# A nanobody meets an AlpA family regulator

The starting design was a nanobody whose placement on its target, an AlpA family phage regulatory protein from Acinetobacter, could not be predicted with confidence. Every structure and every effect on binding described here came from computation, not experiment.

Target sequence: MSESTKKWLLLKEIASYSAQPEKQHVYKSGLNKGKVKIIKARPAKSGLLPVSEKTIWSWIRAGKFPKPIPLSESIRVWRVEEINEWISKKEEGITHE

Starting nanobody: QVQLQESGGGSVQAGGSLKLSCAASGRTSSINTMGWFRQAPGQDREFVATINRGGITDYADSVKGRFTISRDNAKNTGYLQMNSLKPEDTAVYYCAAGVLFRTTLLQLYRYWGQGTQVTVSS

A model of the two together, with the target as the first chain:
Amino acid sequence: MSESTKKWLLLKEIASYSAQPEKQHVYKSGLNKGKVKIIKARPAKSGLLPVSEKTIWSWIRAGKFPKPIPLSESIRVWRVEEINEWISKKEEGITHE
Amino acid sequence: QVQLQESGGGSVQAGGSLKLSCAASGRTSSINTMGWFRQAPGQDREFVATINRGGITDYADSVKGRFTISRDNAKNTGYLQMNSLKPEDTAVYYCAAGVLFRTTLLQLYRYWGQGTQVTVSS
């Protein structure tokens, strides 16, 4: 099967992300006080939708986007067909008077 | 609700160029992505190039540097400039359109043209 016959999508493939520069976090309290954590830079990434992960979850909570399938405790996916069905419903809404 | 019509296909010798056009009509305000896919005999339809309303492009590795996708949003028309054509580029080329912001997955394109034949002779 070619790579174009993808069955599963991760949240990071659906959502889009803004560029983030490298940052330093200095702990102000607790056992780590005074230690420096380097938060690595991340480039911008465009996914299937021009919205953040937070927006996707908000839509899921509001019933406006399909819920993920939990393949394991740490792995949640969407079927490409579910996204296709969601697209079809959006297109029907656009084309109705 | 959206119709796509390809044009510009034909036969050329290896090393030649062709420019494909795809005119969209109907309820085109919902279209975000336009793209080109191709299918050679006996093979699956495969991604070639896509462009969204904002001009973000994606290309298949096999065509990078040789093909250029563009669009005229005012005319609802997409274009694929194909340079340095090879016999391996021989296929029926399909225009596709969808509502998503950005995707190369053919399964997520809702509107398709009828295809235009491109034949590259050695």
């Amino acid at each position: 099967m070619s790579e174009s016959t993808k069955k599963w999508l991760l949240l990071k493939e659906i959502a889009s992300y803004s560029a983030q520069p490298e940052k330093q976090h200095v702990y102000k309290s607790g056992l780590n006080k005074g230690k420096v954590k380097i938060i690595k830079a991340r480039p911008a990434k465009s996914g299937l939708l021009p919205v953040s992960e937070k927006t996707i979850w908000s839509w899921i909570r509001a019933g406006k986007f399909p819920k993920p399938i939990p393949l394991s405790e740490s792995i949640r996916v969407w079927r490409v067909e579910e996204i296709n069905e969601w697209i079809s419903k959006k297109e029907e809404g656009i084309t109705h008077e | 609700q959206v119709q796509l019509q390809e044009s510009g296909g034909g036969s050329v010798q290896a090393g030649g160029s062709l420019k494909l056009s795809c005119a969209a009509s109907g309820r085109t305000s919902s279209i975000n992505t336009m793209g080109w896919f191709r299918q050679a005999p006996g093979q699956d339809r495969e991604f070639v190039a896509t462009i969204n309303r904002g001009g973000i492009t994606d290309y298949a590795d096999s065509v990078k540097g040789r093909f250029t996708i563009s669009r005229d949003n005012a005319k609802n028309t997409g274009y694929l400039q194909m340079n340095s054509l090879k016999p391996e580029d021989t296929a029926v080329y399909y225009c596709a359109a969808g509502v998503l912001f950005r995707t190369t997955l053919l399964q997520l394109y809702r509107y398709w043209g009828q295809g235009t034949q491109v034949t590259v002779s050695s």

Each step introduced substitutions into the template, the best design up to that point, and was judged against it. Residues are numbered sequentially along each chain, without an antibody numbering scheme.

## 1. I56→Y + L106→N

With I56→Y in CDR2 and L106→N in CDR3, the design came out behind in the prediction. Both aliphatic side chains gave way to more polar ones, but neither version had a reliable placement from which to read a cause. The template was unchanged.

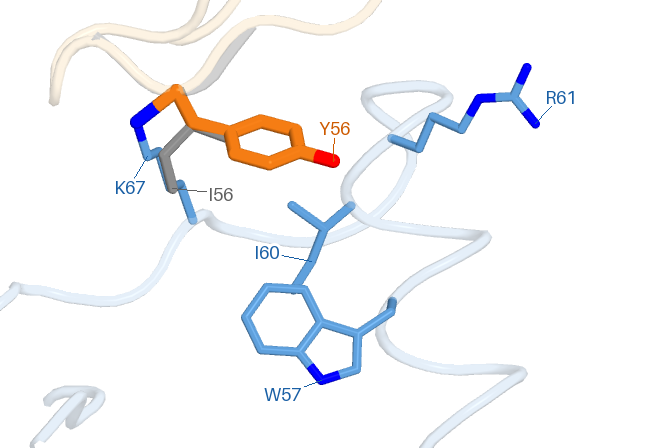
I56→Y near target W57, I60, R61 and K67, with the old binder laid onto the new pose (old side chain gray, new one orange, target residues blue). Each close-up shows one of several predicted models, with close polar atoms joined by dashes; some don't hold up in repeat predictions, and the text doesn't count them.

## 2. R27→K + L105→F

R27→K in CDR1 and L105→F in CDR3 weakened the modelled interaction. The first preserved a positive charge and the second enlarged a hydrophobic side chain. The nanobody's position remained uncertain, leaving the loss unexplained, and both were discarded.

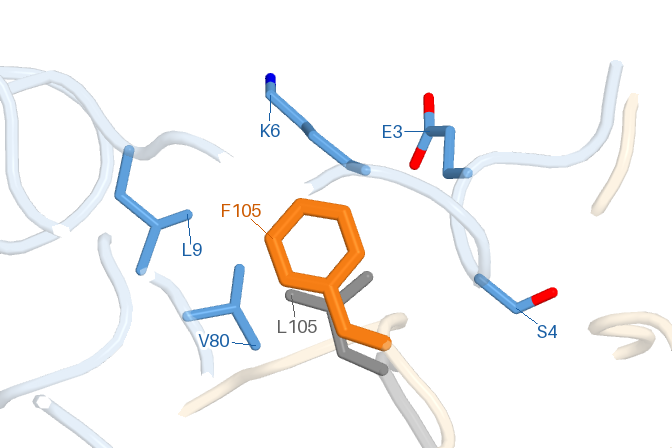
L105→F near target E3, S4, K6, L9 and V80.

## 3. F101→Y + R110→N

The CDR3 pair F101→Y + R110→N was computed to be unfavorable. It added a ring hydroxyl and removed a positive charge, again without yielding a dependable complex. Neither substitution could be blamed separately, and the starting design remained the template.

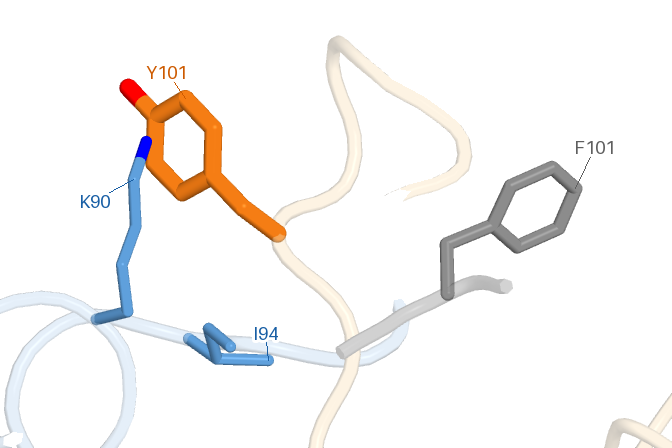
F101→Y near target K90 and I94, with the old binder laid onto the new pose.

## 4. G54→D + L100→Y

With G54→D in CDR2 and L100→Y in CDR3, the modelled interface improved, and a defined binding mode emerged. Y100 lay against target L48 and L49, in a loop, and I83 and I87, in a helix. It also formed hydrogen bonds to target N84 and the backbone of I83.

Tyrosine suits such a site, offering a ring to hydrophobic neighbors and a hydroxyl to polar ones. D54 made no persistent contact, so Y100 was the likelier contributor, although it was not tested alone. Both entered the template.

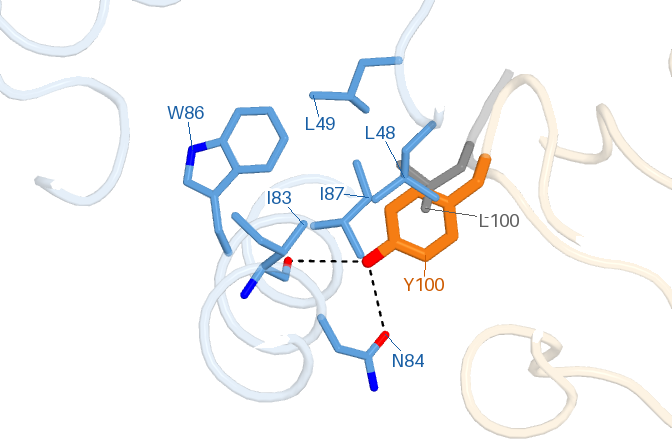
L100→Y among target L48, L49, I83, N84, W86 and I87.

## 5. Y100→L + F101→G

Y100→L + F101→G in CDR3 caused the modelled interface to deteriorate, and the placement became uncertain again. In the template, F101 had rested on target S46, L49 and P50 and shared a backbone hydrogen bond with L48. Glycine offered no side chain for that packing, while leucine lacked the hydroxyl of Y100. Either loss could have mattered, and the pair was dropped.

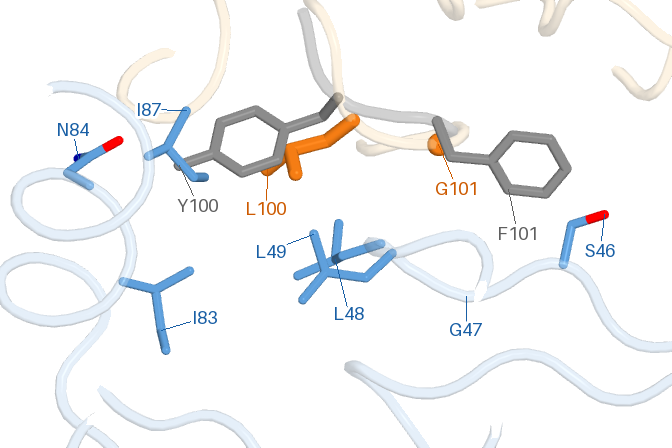
Y100→L + F101→G with target S46–L49, I83, N84 and I87.

## 6. V99→T

On its own, V99→T in CDR3 came out behind in the prediction. Valine had packed against I87 and E91 of the target helix, whereas the threonine variant had no reliable placement. The two side chains are similar in shape, suggesting that a hydroxyl was a poor replacement for a methyl group beside target I87. Valine stayed.

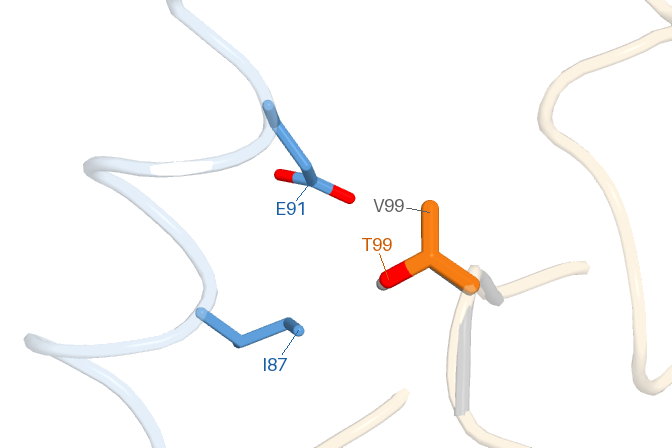
V99→T beside target I87 and E91, with the variant laid onto the template's pose.

## 7. F101→I + R110→W

The modelled interaction became much weaker with F101→I + R110→W in CDR3, and the binding mode was no longer defined. R110 had formed a salt bridge with target E91 and a hydrogen bond to S88. Uncharged tryptophan could not sustain the bridge, and isoleucine removed the ring that had met the target loop. The two effects could not be separated, and neither substitution was kept.

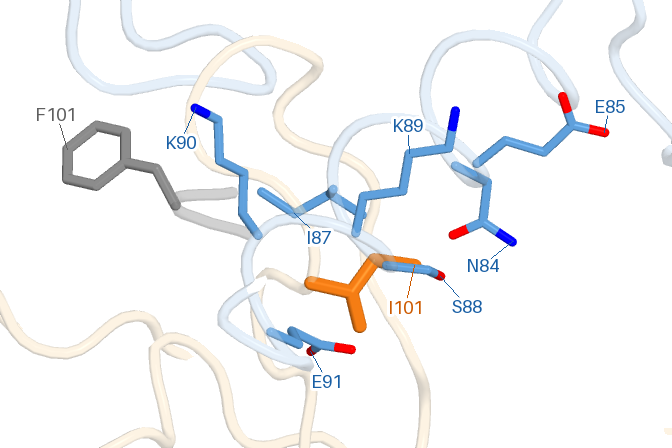
F101→I with target N84, E85 and I87–E91, the variant laid onto the template's pose.

## 8. V99→R + F101→A

V99→R + F101→A in CDR3 was computed to be strongly unfavorable and was set aside. No dependable complex remained. A long, charged side chain replaced the compact valine beside target I87, while alanine probably covered too little of target L49 and P50.

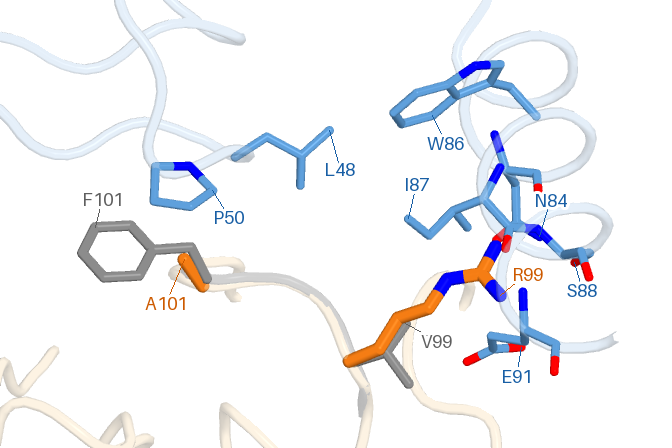
V99→R + F101→A with target L48, P50, I87 and E91, the variant laid onto the template's pose.

## 9. F101→Y

Made alone, F101→Y in CDR3 strengthened the modelled interaction and was adopted. Tyrosine preserved the packing on target S46, L49 and P50 and the backbone hydrogen bond to L48. Further along CDR3, L105 and Q107 now touched target T5, and L106 gained a backbone hydrogen bond to target S4.

The added hydroxyl had no evident partner, so the benefit may have come from a small adjustment of the loop. In step 3, the same substitution had been paired with R110→N on a template lacking Y100, which shows how a combination can conceal a useful change.

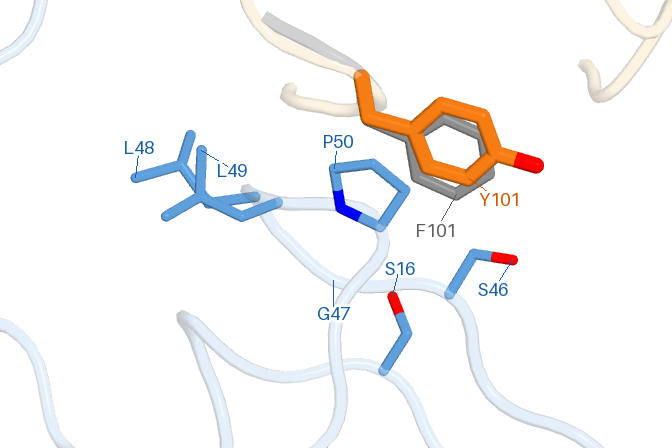
F101→Y beside target S16 and S46–P50.

## 10. Y100→I + L106→A

Y100→I + L106→A in CDR3 fell far behind in the prediction, leaving the nanobody without a settled position. Isoleucine could not reproduce the hydrogen bonds of Y100 to target I83 and N84, and alanine shortened a side chain that had rested on target S4. Hydrophobic character alone was apparently insufficient at one or both positions. The template stood.

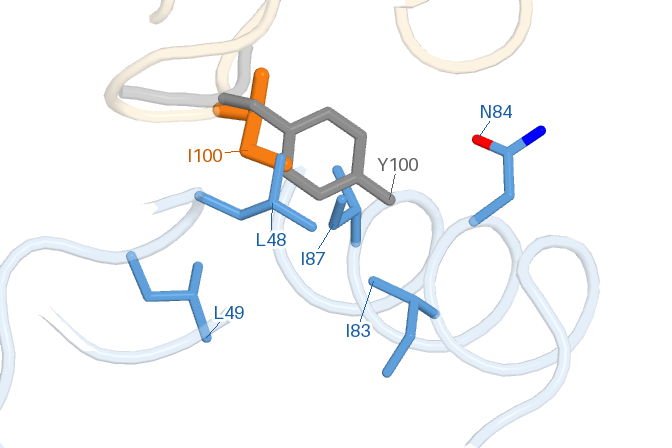
Y100→I among target L48, L49, I83, N84 and I87.

## 11. V99→R + Y100→W

With V99→R + Y100→W in CDR3, the modelled interface deteriorated, although the complex stayed well defined. R99 packed on target I87 and E91 as valine had, but formed no salt bridge. W100 kept the hydrophobic contacts of tyrosine and also reached target W86, yet lost the hydrogen bonds to I83 and N84. Binder R110 lost its bond to target S88 as well. Wider packing seemingly failed to compensate for these polar losses, and the pair was rejected.

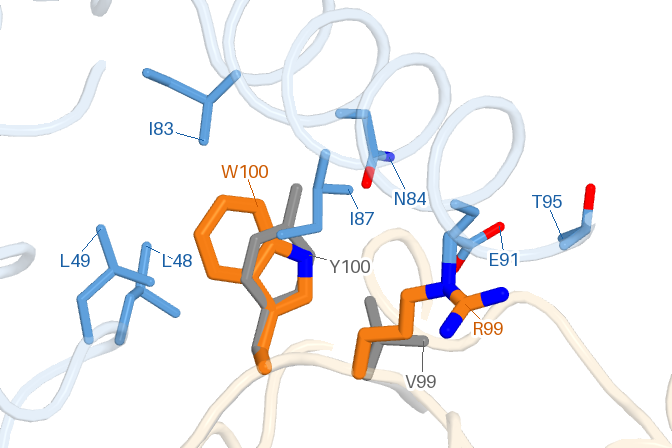
V99→R + Y100→W with target L48, L49, I83, N84, I87 and E91.

## 12. L106→H

The single CDR3 substitution L106→H made the modelled interaction much weaker, and the placement became unreliable. Leucine had packed on target S4 and bonded to it through the backbone. Histidine has the same backbone groups, so its flat, polar side chain presumably disturbed the local fit or the shape of CDR3. Leucine was retained.

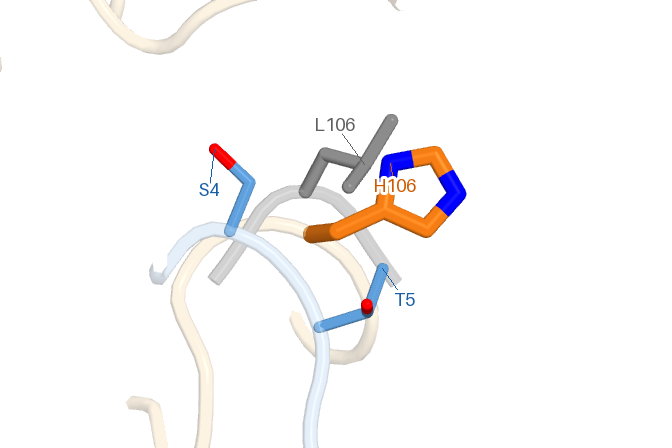
L106→H beside target S4 and T5, with the variant laid onto the template's pose.

## 13. S30→N + R102→H

S30→N in CDR1 and R102→H in CDR3 together came out ahead in the prediction. R102 had packed on target S46 and hydrogen-bonded to its backbone. H102 kept the packing but bonded instead to target G47, backbone to backbone. N30 grazed target E91, where serine had made no lasting contact. Elsewhere, binder I56 reached target S46, while Y100 lost touch with target L49.

Closer pairing of CDR3 with the target loop was a plausible explanation, though neither substitution was isolated. Both were carried forward.

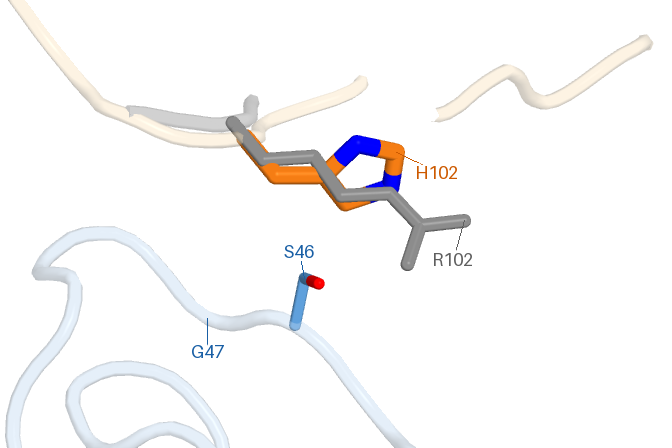
R102→H beside target S46 and G47.

## 14. Y100→L + Y101→L

The CDR3 pair Y100→L + Y101→L was computed to be unfavorable and was not kept. L101 preserved the contacts of tyrosine with the target loop. L100 still touched target L48 and I87 but lost the packing on I83 and all its hydrogen bonds. Binder I56 and V99 also drew away from target S46 and I87, respectively. The contacts pointed to position 100 as the likelier source of the loss.

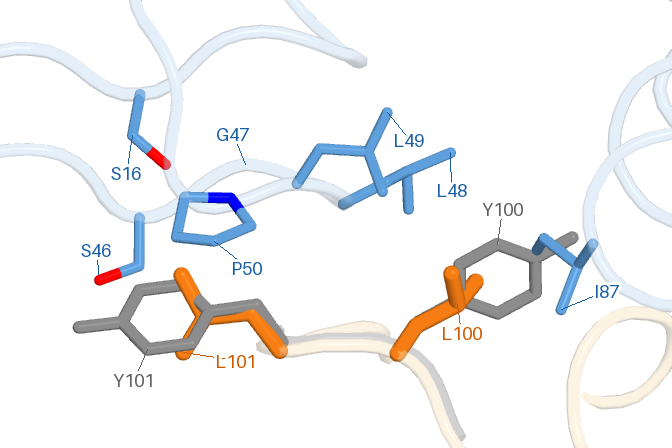
Y100→L + Y101→L with target S16, S46–P50 and I87.

## 15. Y100→H + R110→Q

The modelled interface deteriorated sharply with Y100→H + R110→Q in CDR3, and no reliable placement remained. Both replacements could form hydrogen bonds, but histidine was perhaps too short to match the bonds of tyrosine to target I83 and N84. Neutral glutamine could not form a salt bridge with target E91. Both were discarded.

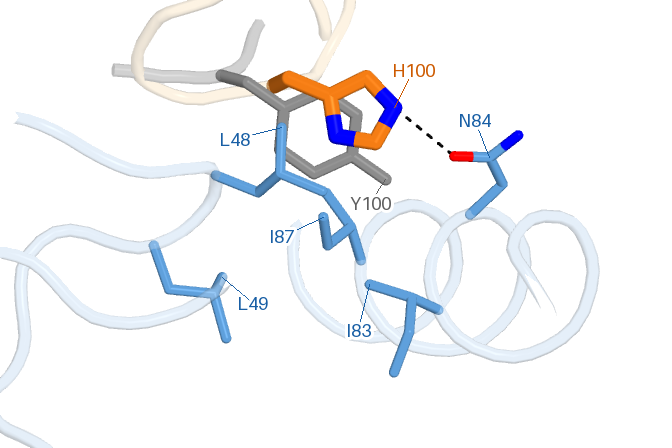
Y100→H among target L48, L49, I83, N84 and I87.

## 16. G98→T + V99→A

G98→T + V99→A in CDR3 was computed to be favorable, and the pair joined the template. Like the glycine before it, T98 made no persistent target contact. A99 packed on target I87 and E91, whereas valine had by then touched only I87. Binder N30 settled against target E91 and Y111 gained a hydrogen bond to it, while Q107 lost contact with target V80.

The smaller alanine may have let the target helix approach more closely, or threonine may have stiffened CDR3. Their contributions were not separated.

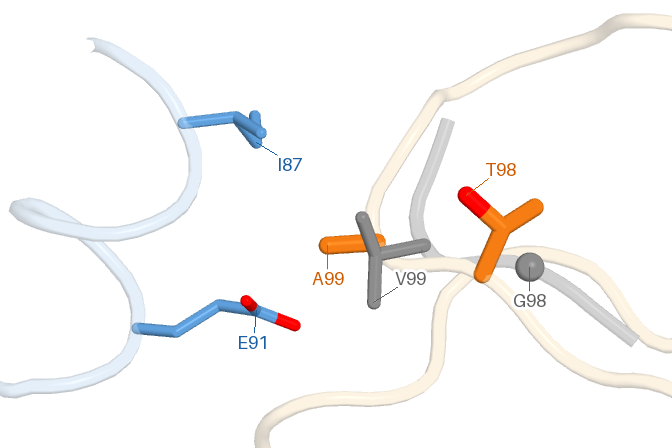
G98→T + V99→A near target I87 and E91.

## 17. H102→F + L108→Y

With H102→F + L108→Y in CDR3, the design came out far behind in the prediction and lost its defined placement. H102 had met target S46 and G47, and L108 had packed on target L48. Larger rings may have crowded this loop, or position 102 may have needed the polarity shared by arginine and histidine. The template was left as it was.

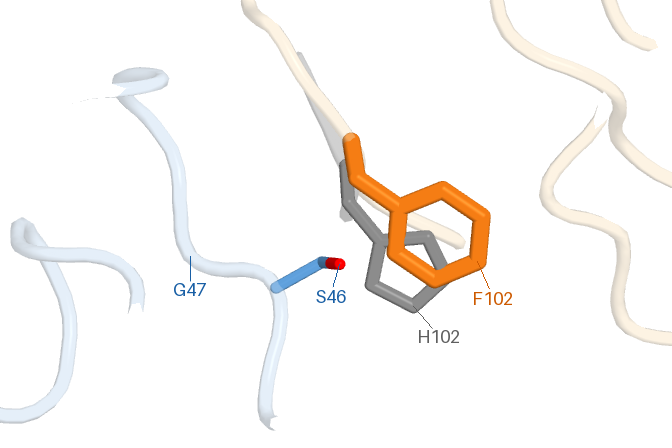
H102→F beside target S46 and G47.

## 18. Y109→F

Y109→F in CDR3 left the modelled interaction essentially unchanged. Neither ring made lasting contact with the target, which probably made the hydroxyl dispensable. Binder H102 gained a hydrogen bond to the backbone of target S46, while I56 and T103 lost their packing on target S46 and L48, respectively. With no clear gain, tyrosine was kept.

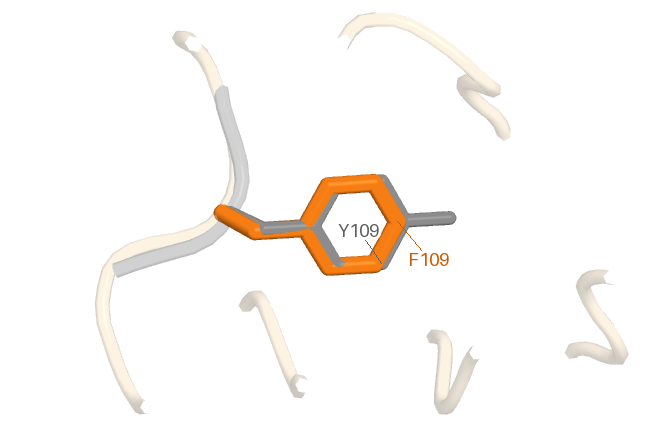
Y109→F, with no target residue close enough to be drawn.

## The resulting design and its lessons

The best design was the template from step 16, carrying S30→N + G54→D + G98→T + V99→A + L100→Y + F101→Y + R102→H. It came out far ahead of the start in the prediction, with moderate confidence in its interface.

Final nanobody: QVQLQESGGGSVQAGGSLKLSCAASGRTSNINTMGWFRQAPGQDREFVATINRDGITDYADSVKGRFTISRDNAKNTGYLQMNSLKPEDTAVYYCAATAYYHTTLLQLYRYWGQGTQVTVSS

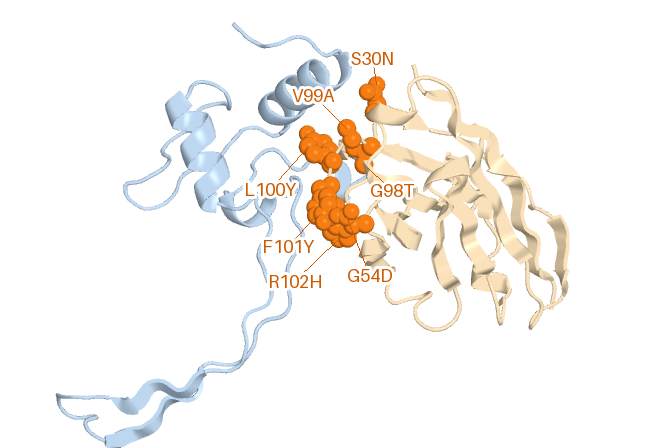
The whole final complex, with the target pale blue, the binder pale orange and the side chains that differ from the start as orange spheres.

The predictions favored a CDR3 that bridged the target's S46–P50 loop and the helix bearing I83, N84, I87 and E91. At the center, they favored tyrosine at binder position 100, combining hydrophobic packing with hydrogen bonds to target N84. Along the target loop, they favored Y101 over phenylalanine, with H102 beside it, their backbones pairing with target L48 and G47. Binder I56, T103 and L108 added packing on that loop, while L105 and Q107 met target K6.

Against the helix, the favored arrangement had a small nonpolar residue at binder position 99 and a positive charge at 110, with R110, Y111 and N30 gathered around target E91. The clearest substitutions to avoid, each unfavorable alone in the prediction, were V99→T and L106→H. Evidence from pairs also argued against replacing Y100, shrinking residue 101, removing the charge at 110, or placing bulkier rings at 102 and 108 together.